# Interface substitutions in an antibody Fv designed against a DUF1491 protein

An arginine projecting from a helix of the target, a bacterial DUF1491 domain-containing protein, marked the site: in the starting model, acidic side chains from both antibody chains converged on it. All structures and binding outcomes described here were computed rather than measured.

Target sequence: MADDRLPTWLYLEGHLKTLDQQAVYYYIHQRGAPASGLILLKINPLDGTALLMTQQRDLDGVMGWMRLMKGEAVPDAEADAYIRRAMDRDPDLWVIEIEDKNKKNPFEGKVF

Starting Fv: VH: QVQLQESGPGLVKPSETLSLTCTVSGFSISGYELHWVRQAPGKGLEWLGVIFLTGRKSYNTPFTSRLTISVDTSKNQFSLKLSSVTAADTAVYYCARGFFGPAQHWGQGTLVTVSS VL: EIVLTQSPDFQSVTPKEKVTITCRASQSVYDNLHWYQQKPDQSPKLLIKHANELESGIPSRFSGSGSGTDFTLTINSLEAEDAATYYCQQNSRLSDTFGQGTKLEIK

In silico complex, binder last:
Amino acid sequence: MADDRLPTWLYLEGHLKTLDQQAVYYYIHQRGAPASGLILLKINPLDGTALLMTQQRDLDGVMGWMRLMKGEAVPDAEADAYIRRAMDRDPDLWVIEIEDKNKKNPFEGKVF
Amino acid sequence: QVQLQESGPGLVKPSETLSLTCTVSGFSISGYELHWVRQAPGKGLEWLGVIFLTGRKSYNTPFTSRLTISVDTSKNQFSLKLSSVTAADTAVYYCARGFFGPAQHWGQGTLVTVSS
Amino acid sequence: EIVLTQSPDFQSVTPKEKVTITCRASQSVYDNLHWYQQKPDQSPKLLIKHANELESGIPSRFSGSGSGTDFTLTINSLEAEDAATYYCQQNSRLSDTFGQGTKLEIK
């Protein structure tokens, strides 16, 4: 079955290039599977906390975003521990951090 | 409500392939870590393998040549195939779901007996 | 492979007593050590995750402690319904592994 989505590496390249042009800081904690890897996103509002989100499909198979840690911003060290556990288990996962004071997710998709 | 249920033949002949299906409801199979675990009668739990939400698979080392875990997204099911079985593969087989952590949801288990 | 060794294998206990079960990992699993309860003819049930986080719906008489290689499950004031087999499990490094189990009986 054909996959209509861009490969993950290309999707990220486009969005991260846009963030660069806007002088938005980002950091790639882990590069995952180039074509089909999912994105785990850390949003850092620079206040000692972080919001975690991950790509996930709903029951109808539509890709979107799920807030982690009960949808709450958590202490940065707790977010980093979560990320480290995720990276240790699944090298196919892309782990991206961005700085955004308004906790905005720059990627497309419905938030669950 | 999150539910997982194992199904398949309860009796398998030696040297044949054990095949089980886990049918799930209340969640999309592609969004979670999906595990197979077994327990021989009177023995402890033995982890067999996982398929991650990314699609990556990992099998317990003794099983890498005999075990296949696969997903059928259209049926919201995932399956286990264990080839070349012997009496040592007699066990209760569980499917389980995790999400960036230990498995929180387990099926009720199904006994598979390997016997002539 | 990370081997988890539980102690004791078996313990006969009196209700209302404090029960301690240990799990030792052959190498550090950090806080990626979890505890399950399994009653006869039932599926495993998650009790404690990440060494010391009590799972929702689990009675507060259960607690966990430890990090690295040495972990403890404690049952304060044992209830009759706590008769079961208890397993530690690590998911720090694949392959995931379980301890051999600790069976608690009421006497």

Antibody residues carry the prefix HC (heavy chain) or LC (light chain) and are numbered sequentially along each chain; residues without a prefix belong to the target. Each mutant was built on, and compared with, the baseline, meaning the best design up to that point.

That arginine, Arg89, initially formed salt bridges with HC Glu33 and LC Asp96. Nearby, Arg85 paired with LC Asp31, and Asp92 with HC Arg56. In CDR-H3, HC Phe99 lay against Met66 and Leu68, and HC Phe100 against Tyr82, Ala86 and Leu93.

## 1. HC p.Thr54His

Relative to the starting design, HC p.Thr54His was predicted to disfavor complex formation. The CDR-H2 threonine had nestled among Leu38, Asp90, Asp92 and Leu93, hydrogen bonding to Asp90. The histidine could not be placed reliably, so crowding by its larger ring remained only a possible explanation. Threonine was kept.

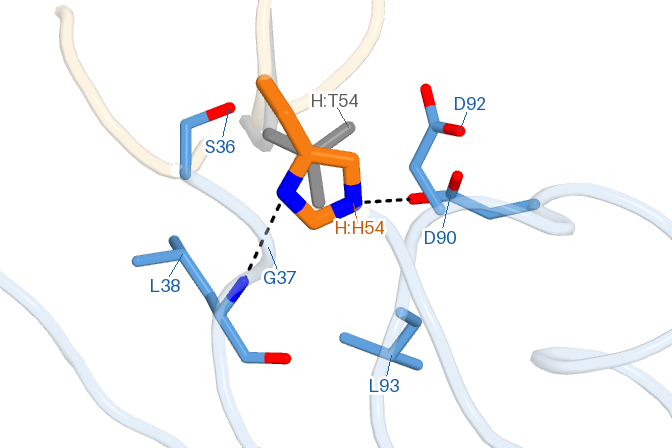
HC p.Thr54His, with the old side chain in gray, the new one in orange, and target residues including Leu38, Asp90, Asp92 and Leu93 in blue. These views use one predicted model apiece and draw its polar contacts as dashes; some don't hold up in repeat predictions, and the text doesn't count them.

## 2. HC p.Gly31Asn and LC p.Arg93Gly

The mutant combining HC p.Gly31Asn and LC p.Arg93Gly was expected to bind more avidly than the baseline. In CDR-H1, HC Gly31 had offered a backbone hydrogen bond to Gln56; asparagine instead rested against Gln56 and bonded to the Arg57 backbone. In CDR-L3, LC Arg93 had lacked a stable partner, whereas the glycine backbone bonded to Asp88 and Arg89. Among other shifts, HC Thr54 moved its hydrogen bond from Asp90 to Asp92. Neither substitution could be credited alone, and both were carried forward.

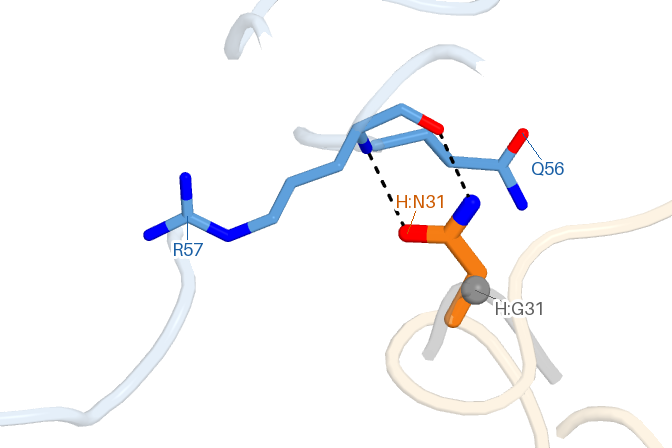
HC p.Gly31Asn beside target Gln56 and Arg57.

## 3. LC p.Asn91Thr

LC p.Asn91Thr greatly improved predicted binding. Old and new residues alike lay against Arg89 and hydrogen bonded to it through their backbone, while HC Phe100 lost a contact with Asp90, so the contacts did not explain the gain. The β-branched threonine may have steadied CDR-L3 beside the arginine. It joined the baseline.

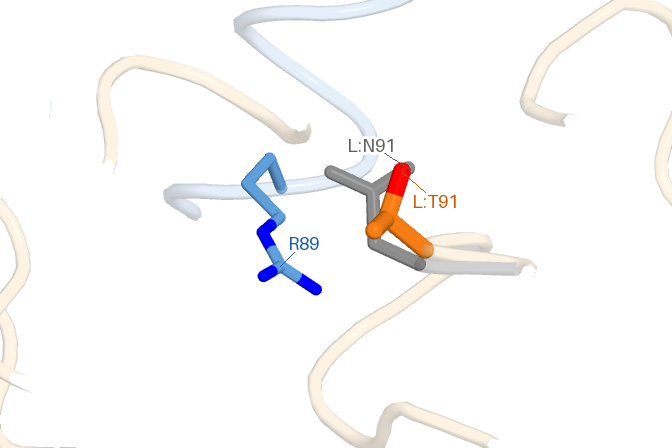
LC p.Asn91Thr beside target Arg89.

## 4. HC p.Ser28Leu

Under HC p.Ser28Leu, modelled affinity went down. Serine had only grazed Arg57, Asp58 and Leu59, whereas leucine pressed against them. Covering charged residues with a nonpolar side chain may have cost more in lost hydration than the packing returned. The substitution was dropped.

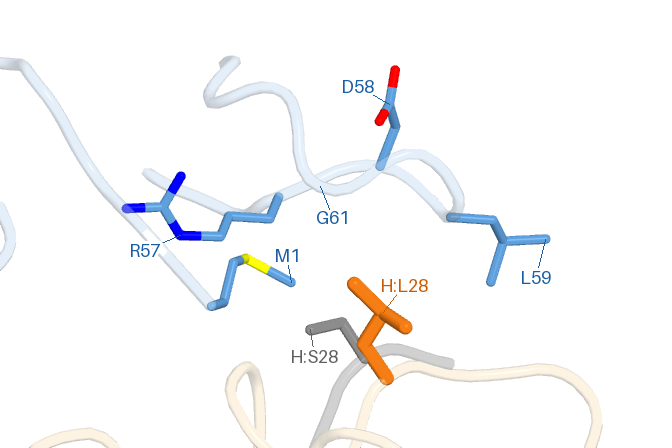
HC p.Ser28Leu near target Arg57, Asp58 and Leu59.

## 5. HC p.Phe100Asp

Relative to the baseline, HC p.Phe100Asp was predicted to strongly disfavor complex formation. The ring had contacted Tyr82, Ala86, Arg89 and Leu93; aspartate kept only Tyr82 and added a salt bridge to Arg85. Neighboring contacts also rearranged. The new charge pair apparently could not replace an aromatic ring on this largely nonpolar patch, and phenylalanine stayed.

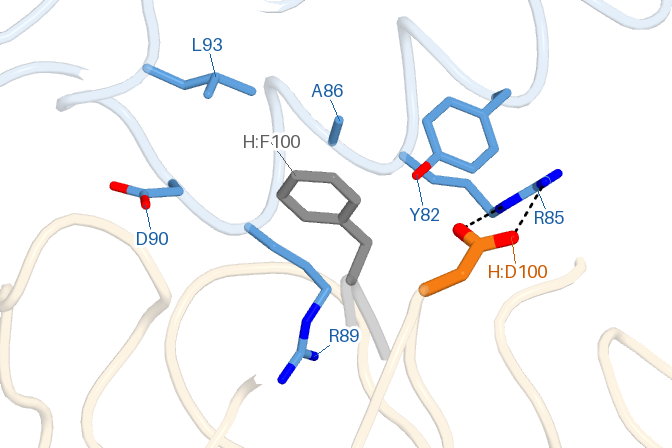
HC p.Phe100Asp among target Tyr82, Arg85, Ala86, Arg89 and Leu93.

## 6. HC p.Gln104Glu and LC p.Gly93Arg

The mutant carrying HC p.Gln104Glu and LC p.Gly93Arg was expected to bind much as the baseline did. HC position 104 made no lasting target contact with either residue. Restoring LC Arg93 removed the backbone hydrogen bonds to Asp88 and Arg89, which suggested that they mattered little, although compensation by the glutamate could not be excluded. Neither substitution was retained.

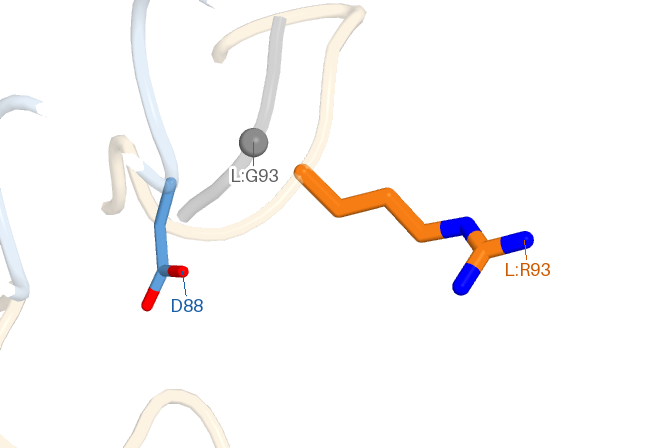
LC p.Gly93Arg near target Asp88.

## 7. HC p.Leu53Pro

HC p.Leu53Pro improved computed binding. Leucine had only brushed Leu38 in the baseline, whereas proline settled against it. Its compact ring may have fitted this nonpolar spot better while restricting the CDR-H2 backbone. Proline was carried forward.

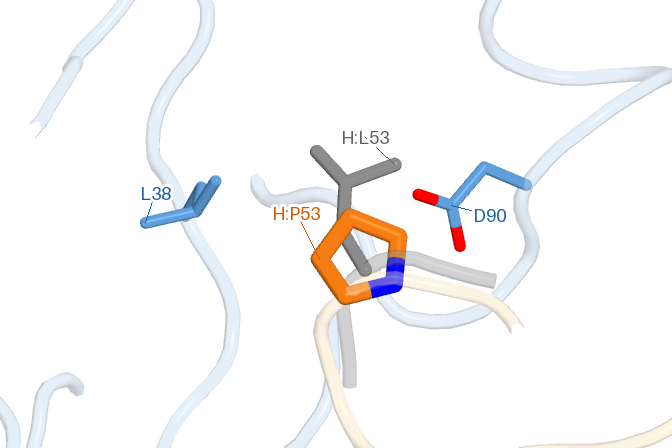
HC p.Leu53Pro with target Leu38 and Asp90.

## 8. HC p.Ser30His and HC p.Asn31Lys

Under HC p.Ser30His and HC p.Asn31Lys, predicted affinity fell sharply. Histidine leaned on Arg57, which serine had scarcely reached. Lysine gave up the asparagine's hydrogen bond to the Arg57 backbone and stretched across target Leu38, Thr54, Gln55 and Gln56, bonding to target Thr54 and the Gln55 backbone. HC Pro53 lost its contact with Leu38. Partial burial of the lysine charge and disturbed packing were plausible causes, but the substitutions were not tested separately. Both were discarded.

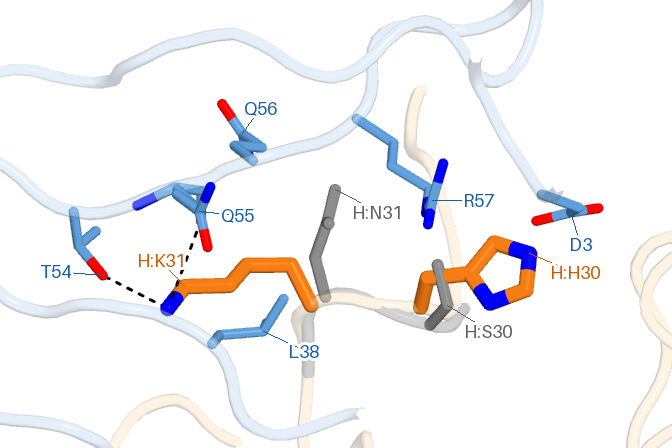
HC p.Asn31Lys and HC p.Ser30His with target Leu38, Thr54, Gln55, Gln56 and Arg57.

## 9. HC p.Phe100Asp

Relative to the baseline that now included HC Pro53, HC p.Phe100Asp was predicted to disfavor complex formation. Aspartate again traded packing against Ala86 and Leu93 for a salt bridge to Arg85, and HC Tyr32 lost its hydrogen bond to Gln56. The penalty was milder than in mutant 5 but pointed to the same preference for a nonpolar ring. The baseline stood.

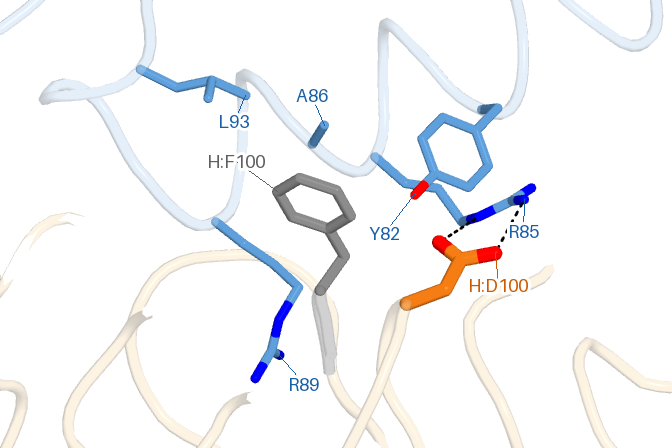
HC p.Phe100Asp with target Tyr82, Arg85, Ala86 and Leu93.

## 10. LC p.Leu94Ser

The LC p.Leu94Ser mutant was expected to bind about as well as the baseline. Leucine's contact with Pro91 gave way to a serine hydrogen bond with the Arg89 backbone, and HC Arg56 gained a salt bridge to Asp90. The polar gains seemed to balance the lost packing. Leucine was kept.

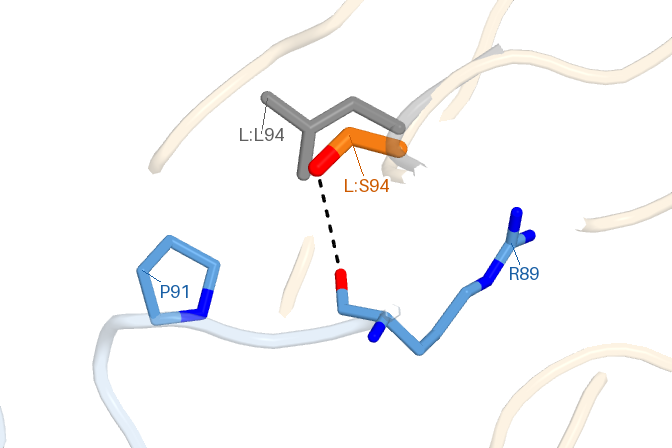
LC p.Leu94Ser near target Arg89 and Pro91.

## 11. HC p.Gly101Asn and LC p.Asp31Ile

Together, HC p.Gly101Asn and LC p.Asp31Ile severely impaired predicted binding. The CDR-H3 glycine had lightly touched Arg89, and the CDR-L1 aspartate had paired with Arg85. Neither replacement could be positioned with confidence. Crowding in CDR-H3, removal of the negative charge, or both might have been responsible. The pair was dropped.

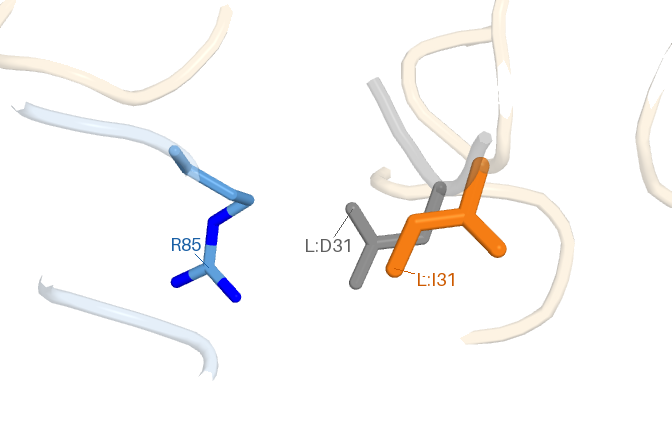
LC p.Asp31Ile near target Arg85.

## 12. HC p.Ser30Asp and LC p.Gly93Phe

Under HC p.Ser30Asp and LC p.Gly93Phe, computed affinity held steady. Aspartate turned a marginal contact with Arg57 into a salt bridge, while phenylalanine kept the backbone hydrogen bond to Arg89 but lost that to Asp88. The effects may have been small or may have cancelled. The baseline was unchanged.

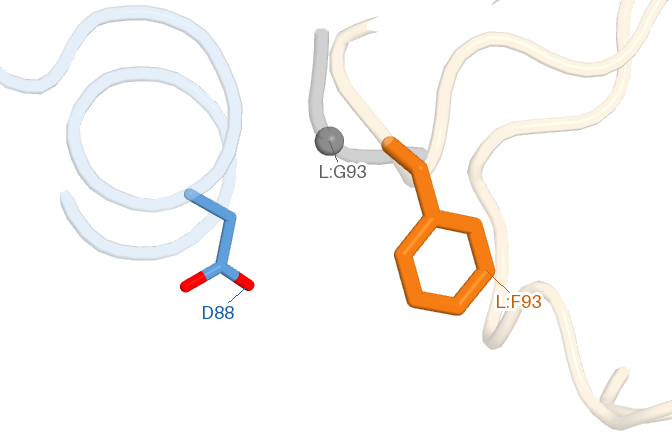
LC p.Gly93Phe beside target Asp88.

## 13. HC p.Ser30Gly

Relative to the baseline, HC p.Ser30Gly was predicted to leave complex formation essentially unaffected. Serine had skimmed Leu38 and Arg57, and glycine skimmed only Leu38. The hydroxyl therefore appeared to contribute little, though serine remained in the baseline.

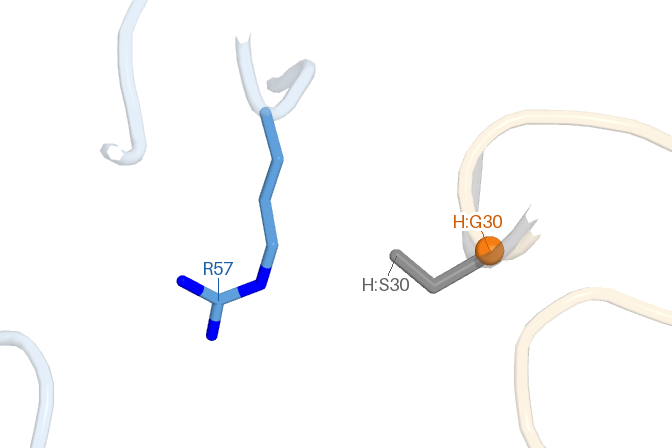
HC p.Ser30Gly near target Arg57.

## 14. LC p.Gly93His

The LC p.Gly93His mutant was expected to bind about as avidly as the baseline. Histidine found no stable partner, and the backbone hydrogen bonds to Asp88 and Arg89 disappeared, as did the packing of LC Thr91 against Arg89 and LC Leu94 against Pro91. This single substitution strengthened the inference that the glycine's bonds were dispensable. It was not adopted.

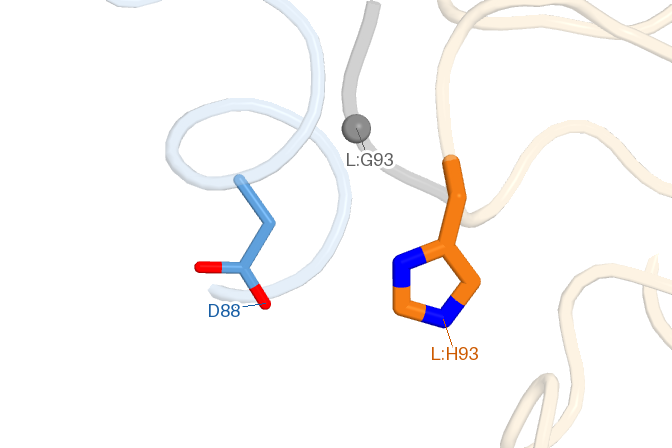
LC p.Gly93His near target Asp88.

## 15. HC p.Phe99Lys and LC p.Asp31Tyr

The combination of HC p.Phe99Lys and LC p.Asp31Tyr impaired modelled binding. Phenylalanine had covered Met66 and Leu68, and aspartate had paired with Arg85; neither replacement held a persistent contact. CDR-L3 also lost contacts with Arg89 and Pro91. Lysine presumably suited the hydrophobic surface poorly, and tyrosine lacked the complementary charge, but their shares of the loss were unresolved. Both were discarded.

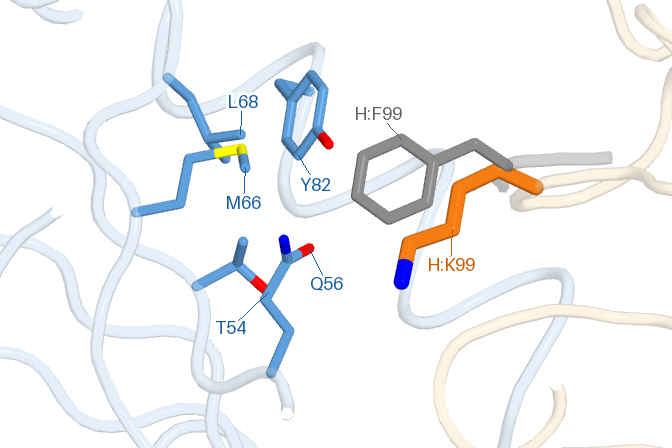
HC p.Phe99Lys near target Met66, Leu68 and Tyr82.

## 16. HC p.Gly26Ala and HC p.Phe100Lys

Under HC p.Gly26Ala and HC p.Phe100Lys, predicted affinity dropped steeply. Alanine, like glycine, hardly reached Leu59. Lysine made only glancing contact with Tyr82, Ala86 and Leu93, where the ring had been seated, and with Arg89. Given mutants 5 and 9, loss of the ring was the likelier cause, although a backbone effect of alanine remained possible. Neither was kept.

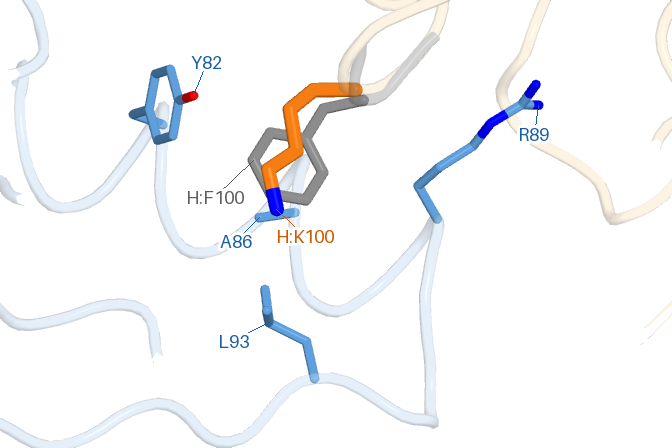
HC p.Phe100Lys among target Tyr82, Ala86, Arg89 and Leu93.

## 17. HC p.Ser30Tyr

Relative to the baseline, HC p.Ser30Tyr seemed to leave modelled complex formation unchanged. Tyrosine lay against Arg57, where serine had made only slight contact. As with glycine, the result suggested a peripheral position at which side-chain size mattered little. Serine was retained.

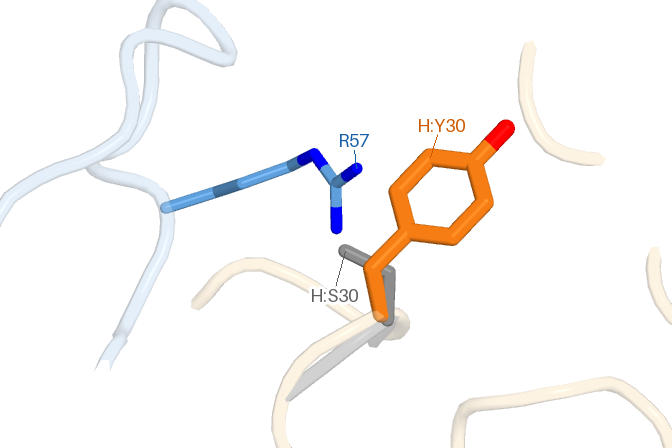
HC p.Ser30Tyr beside target Arg57.

## 18. LC p.Glu53Met

The LC p.Glu53Met mutant was expected to bind much like the baseline. The CDR-L2 glutamate had formed a salt bridge with Arg85, which methionine merely brushed. That bridge may have been redundant because LC Asp31 engaged the same arginine. Glutamate was kept.

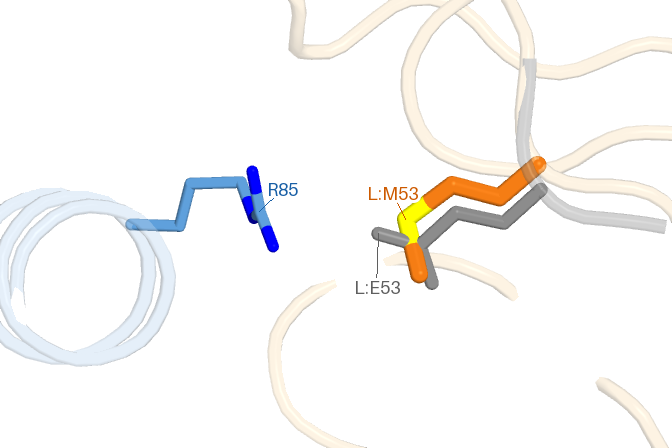
LC p.Glu53Met near target Arg85.

## The resulting design

The best design overall was mutant 7, which carried HC p.Gly31Asn, HC p.Leu53Pro, LC p.Asn91Thr and LC p.Arg93Gly. It was predicted to bind far better than the starting Fv, and its interface was modelled with confidence.

Final Fv: VH: QVQLQESGPGLVKPSETLSLTCTVSGFSISNYELHWVRQAPGKGLEWLGVIFPTGRKSYNTPFTSRLTISVDTSKNQFSLKLSSVTAADTAVYYCARGFFGPAQHWGQGTLVTVSS VL: EIVLTQSPDFQSVTPKEKVTITCRASQSVYDNLHWYQQKPDQSPKLLIKHANELESGIPSRFSGSGSGTDFTLTINSLEAEDAATYYCQQTSGLSDTFGQGTKLEIK

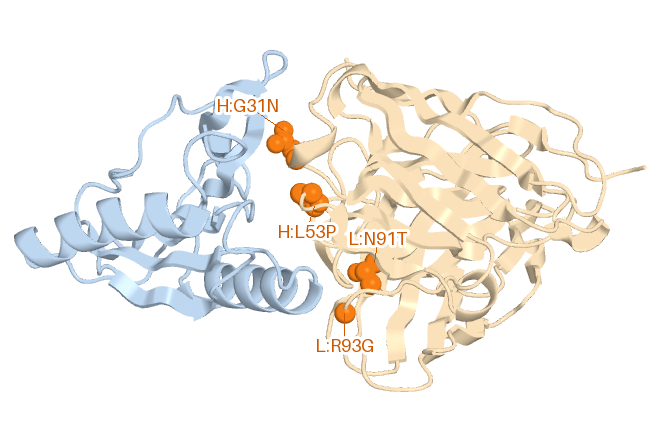
The whole final complex, with the target in pale blue, the Fv in pale orange, and side chains that differ from the start as orange spheres.

## What the target asked of a binder

The predictions favored an aromatic CDR-H3 flanked by complementary charges. The clearest preference was for HC Phe100 against Tyr82, Ala86 and Leu93. HC Phe99 on Met66 and Leu68, a small HC Gly101 and an acidic LC Asp31 facing Arg85 were supported only by paired substitutions. The salt bridges from HC Glu33 and LC Asp96 to Arg89, and from HC Arg56 to Asp92, persisted but were never tested directly.

Around this core, the models preferred compact residues: threonine at LC 91 beside Arg89, proline at HC 53 against Leu38, and threonine over histidine at HC 54. Asparagine at HC 31, reaching the Arg57 backbone, was favored as part of a pair. HC 30 and LC 53, 93 and 94 appeared tolerant of change.

The predictions argued against charged residues in place of the CDR-H3 rings, leucine at HC 28 and, less certainly, lysine at HC 31. Extra packing or a new salt bridge at the rim was not, by itself, a sign of better predicted binding.